# A minibinder against an anti-sigma factor antagonist

Target, a Terrabacteria group anti-sigma factor antagonist or one domain of it: MTPRYPVRIPRARVVVLDLAGDLRAEAREDLEAAYDEAASREPQTVVLNLSDVGYIDSTGIALLVGLLARARRDGRDVTAYGLSAHYRQIFTITRLSEFITIYDDEPSALGHVTASA

Starting 74-residue minibinder: QRRRRRVKFSPAQRRELKDIMRDLIRYLRSLGGGSASAAVDAFEFEIDEEAEDDEDLVAAFKRLLAAILARAAQ

Computed backbone of the complex, before any changes:
């Protein structure tokens, strides 16, 4: 019964989702469950760790847009790190990078949050 | 002087981007609403018409994402 995607709380009001494997249609339930757990911690920021994600198909992009839409409705920021160059380009073209800030690594992503503290 | 916003995608990139757009349109449709059907039809027409121009494909993503986020906020 352990969630497929671990949810970490490295700082107050920040949750990191450790995504892994391929993001395809089969990831929908696990991603929704991970966000539900993250949301229960009432974070200001949800950070997507994509470092162990190998492949994101078109459905996977749509699942990430759905997560973004939920987070925006809840008044939360979404950031990410660990994207390959290919998927960074996809995020730019689809305009996701305007709503999900992409960092190189976790210290960089958390450094942005730390500036407000 | 030359325009600086020229965009060129390989055939493989265009296929991937069009697949992404189709799935985003499907997501927009799943959000419901009567006016959603007309917006979805417009995006489906636009994707077919924009097969040859990469700048129009990028512009379509801008509008599609905005529509999704606006609808999801309701």
């Amino acid at each position: 019964m352990t969630p497929r995607y671990p949810v970490r709380i490295p700082r107050a009001r920040v949750v990191v989702l450790d995504l892994a494997g391929d993001l395809r249609a089969e990831a929908r339930e696990d991603l929704e469950a991970a966000y539900d757990e993250a949301a229960s911690r009432e974070p200001q920021t949800v950070v997507l760790n994509l470092s162990d994600v190998g492949y994101i198909d078109s459905t996977g992009i749509a699942l990430l847009v759905g997560l973004l839409a939920r987070a925006r409705r809840d008044g939360r920021d979404v950031t990410a790190y660990g994207l390959s160059a290919h998927y960074r380009q996809i995020f730019t073209i689809t305009r996701l990078s305007e709503f999900i800030t992409i960092y190189d690594d976790e210290p960089s992503a958390l450094g942005h949050v730390t500036a407000s503290a | 002087q030359r325009r600086r916003r020229r965009v060129k995608f390989s055939p493989a990139q265009r296929r991937e981007l069009k697949d992404i757009m189709r799935d985003l349109i499907r997501y927009l449709r799943s959000l419901g609403g009567g006016s959603a059907s007309a917006a979805v039809d417009a995006f489906e027409f636009e994707i077919d018409e924009e097969a040859e121009d990469d700048e129009d494909l990028v512009a379509a993503f801008k509008r599609l994402l905005a529509a999704i986020l606006a609808r999801a906020a309701q």

The site was a mostly helical target surface, with hydrophobic residues such as I61, V65, L68, I90, I93 and F99 alongside polar S58, T59, H86, R95 and E98. The binder met it mainly through helices 1 and 3. All structures and outcomes here are model predictions, unverified by measurement. Each candidate was made from, and compared with, the template, meaning the best design so far.

## The facing surfaces of helices 1 and 3

Against the template, the L69S/A72E candidate lost heavily on predicted affinity. In binder helix 3, L69 had packed against target L68, A69, R72 and F99, while A72 touched target A69 and made a backbone hydrogen bond to R73. No reliable complex emerged. Losing the leucine's hydrophobic bulk was a plausible cause, although the glutamate may have contributed.

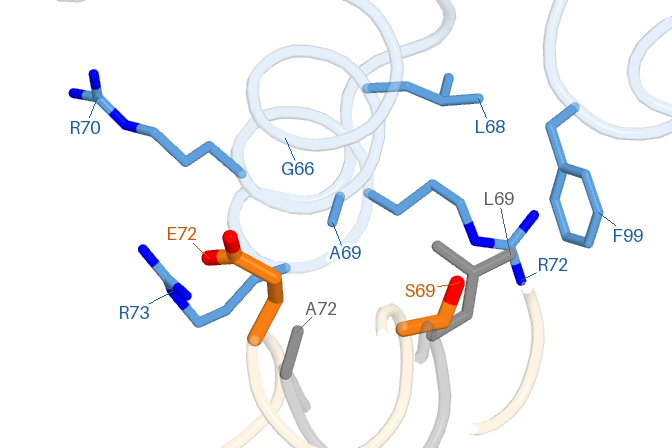
L69S and A72E near target L68, A69, R72, R73 and F99, with old side chains gray, new ones orange and target residues blue. Each close-up shows one of several predicted models, with close polar atoms joined by dashes; the text goes by what most predictions agree on, which may be fewer bonds.

Following I20K and L24I in helix 1, the complex was predicted to be far less stable, and its arrangement was uncertain. Binder I20 had rested on target S58, I61 and I90, and binder L24 on target A62 and V65. Burying a lysine there would be costly, and isoleucine branches closer to the backbone than leucine, so either could have spoiled the fit.

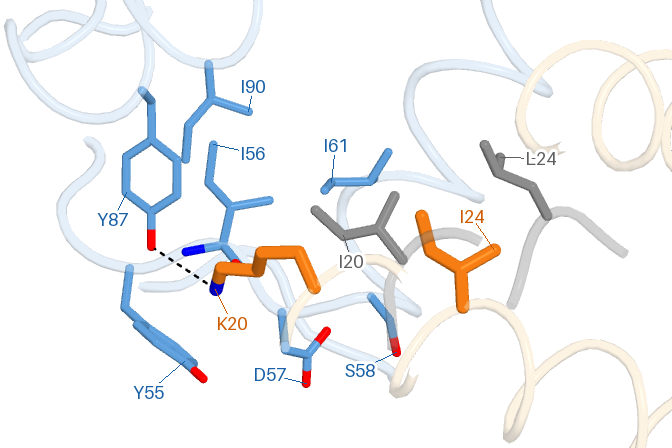
I20K and L24I near target S58, I61, Y87 and I90.

Computationally, the binder carrying K62D in helix 3 bound very unfavorably compared with the template. Binder K62 had lain against target R95 despite their shared positive charge. An aspartate might have been expected to relieve that repulsion, yet the model could not place the binder reliably. Perhaps the lysine's long aliphatic stem mattered more than the repulsion.

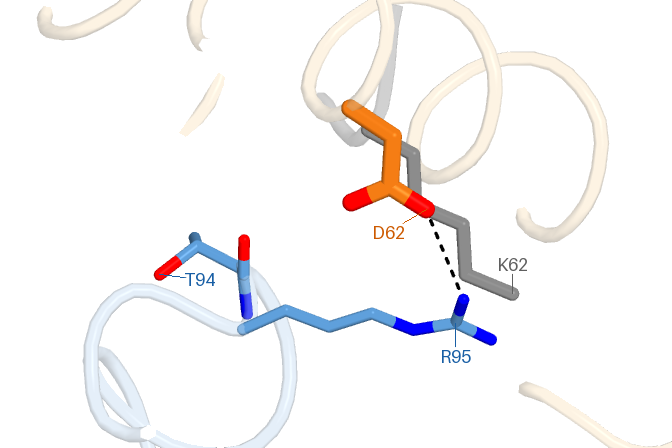
K62D beside target T94 and R95.

With Q13N and L17K in helix 1, the binder was predicted to grip the target much worse, with no dependable binding geometry. Binder Q13 had only grazed target Q89, whereas L17 had packed against target I93. A charge on that hydrophobic contact was the likelier culprit, though neither mutation was tested alone.

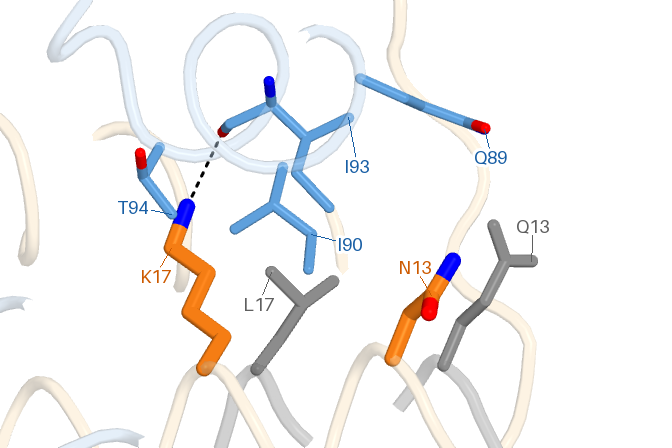
Q13N and L17K near target Q89, I90, I93 and T94.

## Around target S58, A62 and H86

The likely effect of D23E in helix 1 with F61Y in helix 3 was much weaker predicted binding. Binder D23 had hydrogen-bonded to target S58 and T59, including the T59 backbone; the longer glutamate still touched both but bonded only to T59. Binder F61 had packed on target I93 and T94, whereas tyrosine lay against T94 and R95 and bonded to the T94 backbone. Binder L65 gained contact with target V65, but binder I20 lost target I90 and binder I68 lost target V65. The pair appeared to disturb packing beyond its own positions.

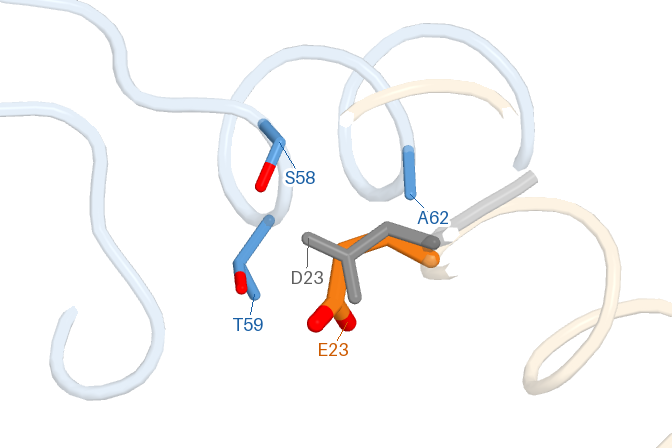
D23E beside target S58, T59 and A62.

Against the template, L24H lost by a wide margin on predicted affinity and yielded no trustworthy complex. Target A62 and V65, which the leucine had covered, offer no side-chain hydrogen-bond partners, so a polar ring was probably a poor match.

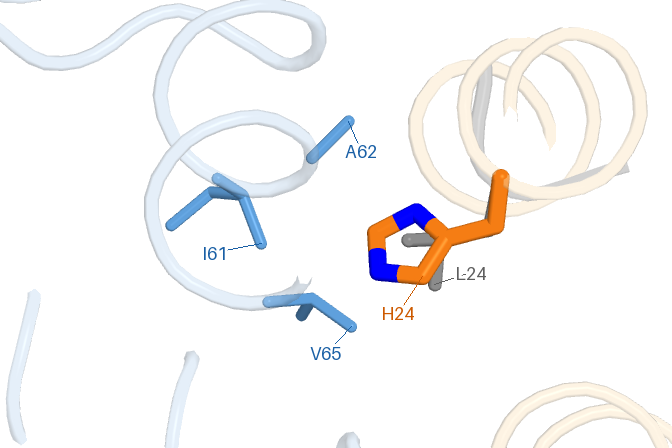
L24H facing target I61, A62 and V65.

Following E16G, the modelled complex was far less stable and poorly defined. Binder E16 had hydrogen-bonded to target H86. Glycine removed the bonding group and may also have loosened helix 1.

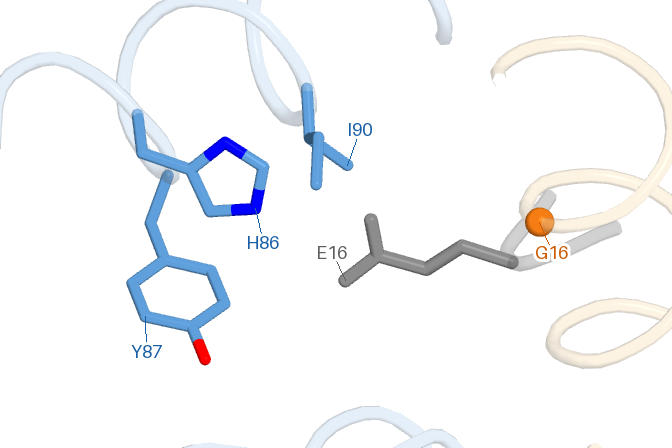
E16G near target H86, Y87 and I90.

Computationally, the I20S candidate bound far less favorably than the template, without a convincing docked position. Serine was presumably too small and polar to replace the isoleucine against target S58, I61 and I90. This single mutation, consistent with the earlier pair containing I20K, suggested a need for hydrophobic bulk.

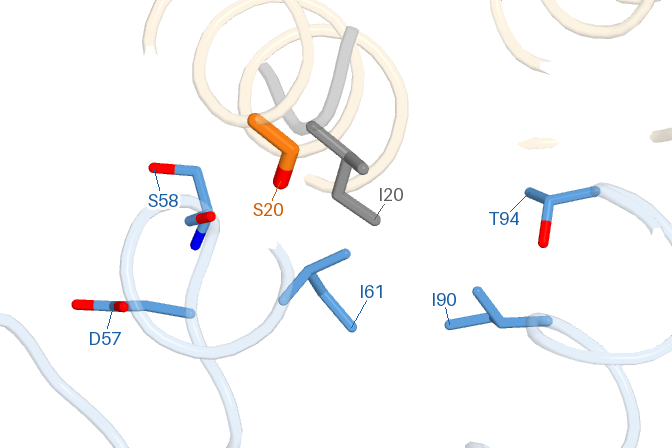
I20S near target S58, I61 and I90.

## Along helix 3 and the interface margins

With V58P in helix 3, the binder was predicted to grip the target better. The valine had only brushed target I93, while the proline packed against target R95. Binder K62 gained a salt bridge to target E98, binder E16 reached target I90, and binder L65 reached target V65, although binder I20 lost target I90 and binder F61 lost target I93. Proline restricts the backbone and may have reseated the helix. This candidate became the template.

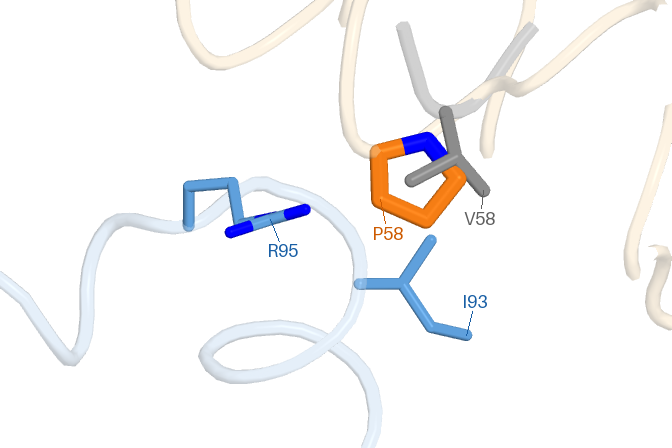
V58P beside target I93 and R95.

The likely effect of A72W, further along helix 3, was weaker predicted binding. In this template the alanine only skimmed target A69 and R73, whereas tryptophan packed against both and against R70. The added contact did not explain the loss, though a bulky ring may have fitted awkwardly at this polar edge.

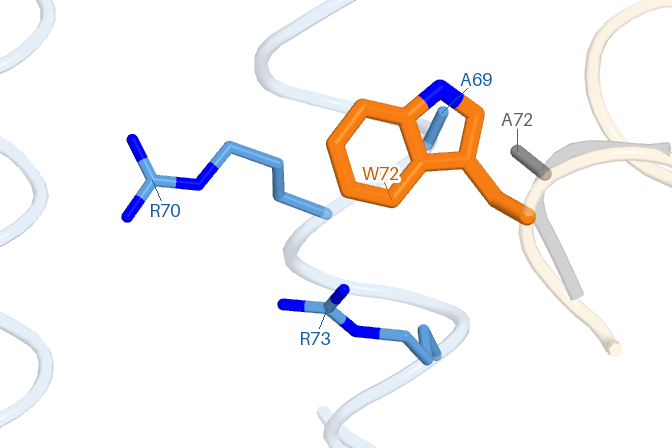
A72W against target A69, R70 and R73.

Against the template, the D23A/A59P candidate won on predicted affinity. Binder A23 kept contact with target S58 but gave up the aspartate's hydrogen bonds to S58 and T59. In helix 3, binder A59 had grazed target R95, while proline made no lasting target contact, and the charge of binder K62 no longer sat close to R95. Reduced repulsion, or alanine's preference for helices and lower cost of burial, could have helped, but neither mutation was isolated. Both were carried into the new template.

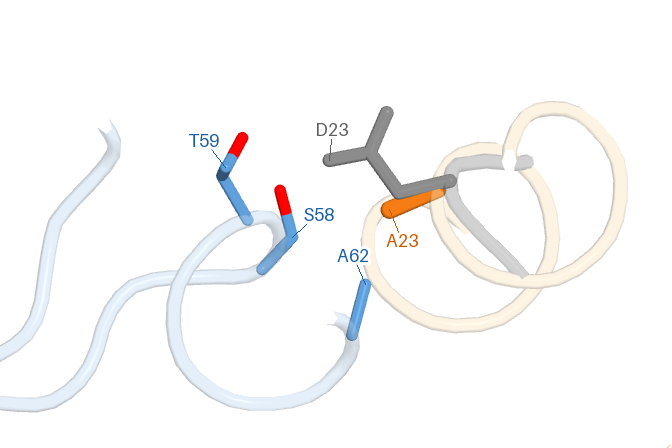
D23A beside target S58, T59 and A62.

Following G34P and L69F, the complex was predicted to be about equally stable, and the template was kept. Binder position 34, in a loop, had no persistent target contact as either residue. Binder F69 met the same target residues as the leucine: L68, A69, R72 and F99.

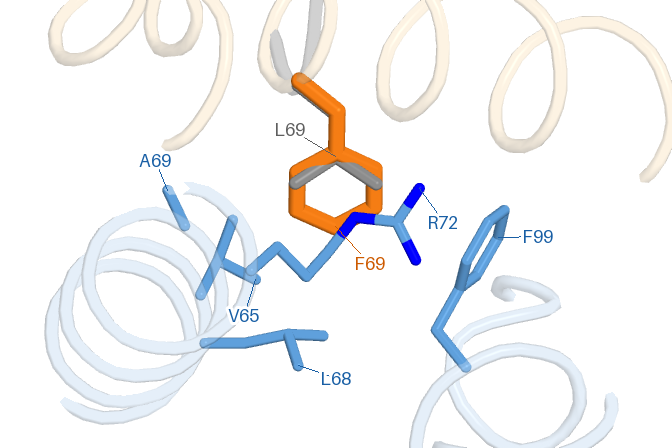
L69F among target V65, L68, A69, R72 and F99.

Computationally, the binder carrying L69F alone bound comparably to the template, which again stayed. The ring preserved the leucine's contacts, although binder A72 lost its backbone hydrogen bond to target R73. The patch seemed to accept either large hydrophobic side chain, and G34P had evidently made little difference.

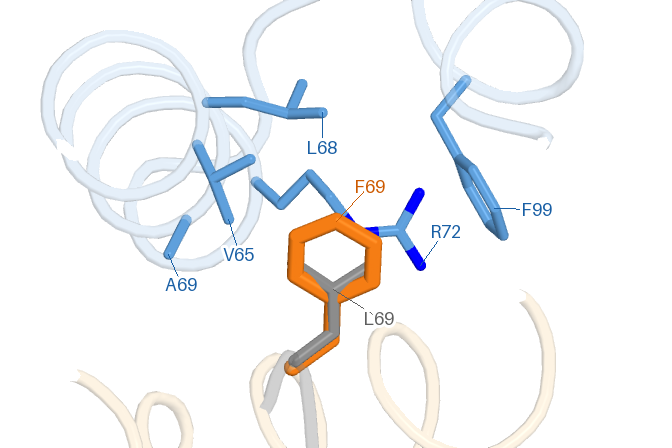
L69F alone, near target L68, A69, R72 and F99.

With D19A in helix 1 and A66R in helix 3, the binder was predicted to grip the target about the same. Binder position 19 only brushed target S58 before and after, while position 66 went from no stable contact to a glancing one with target F99. Both appeared peripheral, and neither mutation was retained.

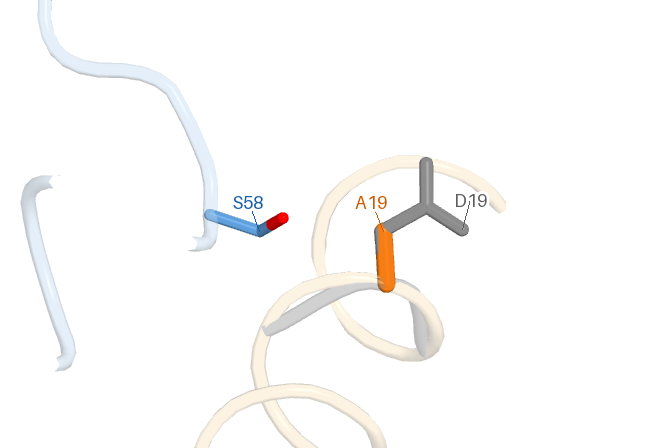
D19A near target S58.

## The packing face of helix 1

The likely effect of L24G was much weaker predicted binding, with no reliable complex. Glycine left no side chain to cover target A62 and V65 and could have destabilized the helix. Together with L24H and the pair containing L24I, this suggested a preference for leucine's shape and hydrophobicity.

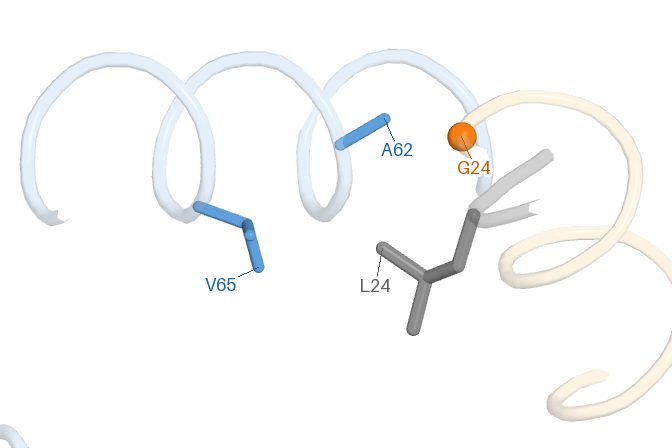
L24G, laid onto the earlier design's pose, near target A62 and V65.

Against the template, the L17I/A23L candidate lost badly on predicted affinity, and its placement was unresolved. Binder L17 had packed on target I93, and binder A23 on target S58. Isoleucine's branching may have fitted poorly, or leucine may have crowded S58. Crowding would agree with the D23E and D23A results, but position 23 was never changed alone.

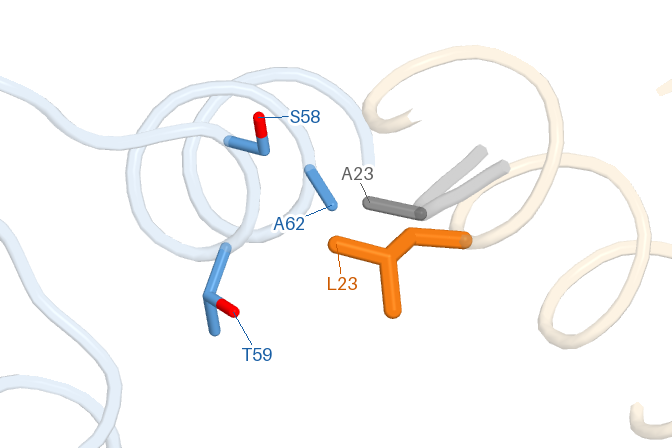
A23L beside target S58, T59 and A62.

## What the target asks of a binder

The best design combined D23A, V58P and A59P. Its interface was modelled confidently, and its predicted binding was far better than that of the starting design.

Final sequence: QRRRRRVKFSPAQRRELKDIMRALIRYLRSLGGGSASAAVDAFEFEIDEEAEDDEDLPPAFKRLLAAILARAAQ

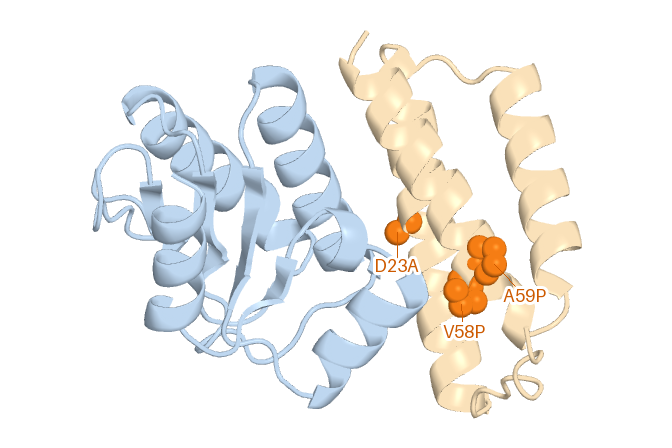
The final complex, with the target pale blue, the binder pale orange and side chains that differ from the start as orange spheres.

The predictions favored a hydrophobic face on helix 1, with binder L17 on target I93, I20 on target S58 and I61, and L24 on target A62 and V65. Binder E16 flanked it with a hydrogen bond to target H86. A small residue appeared to suit binder position 23, though the evidence came only from paired mutations.

On helix 3, they favored leucine or phenylalanine at binder position 69, against target L68, A69, R72 and F99. They also favored proline at binder position 58, which rested on target I93 in the final model, and lysine at 62, packed on target R95 and paired with E98. Binder F9, Y27, L65 and I68 added packing but were never varied, and binder F61 lay on target T94.

The predictions disfavored polar, charged or glycine replacements in the hydrophobic face, glycine at binder position 16, aspartate at 62 and tryptophan at 72. Extra contact or an apparently better charge match did not by itself improve predicted binding.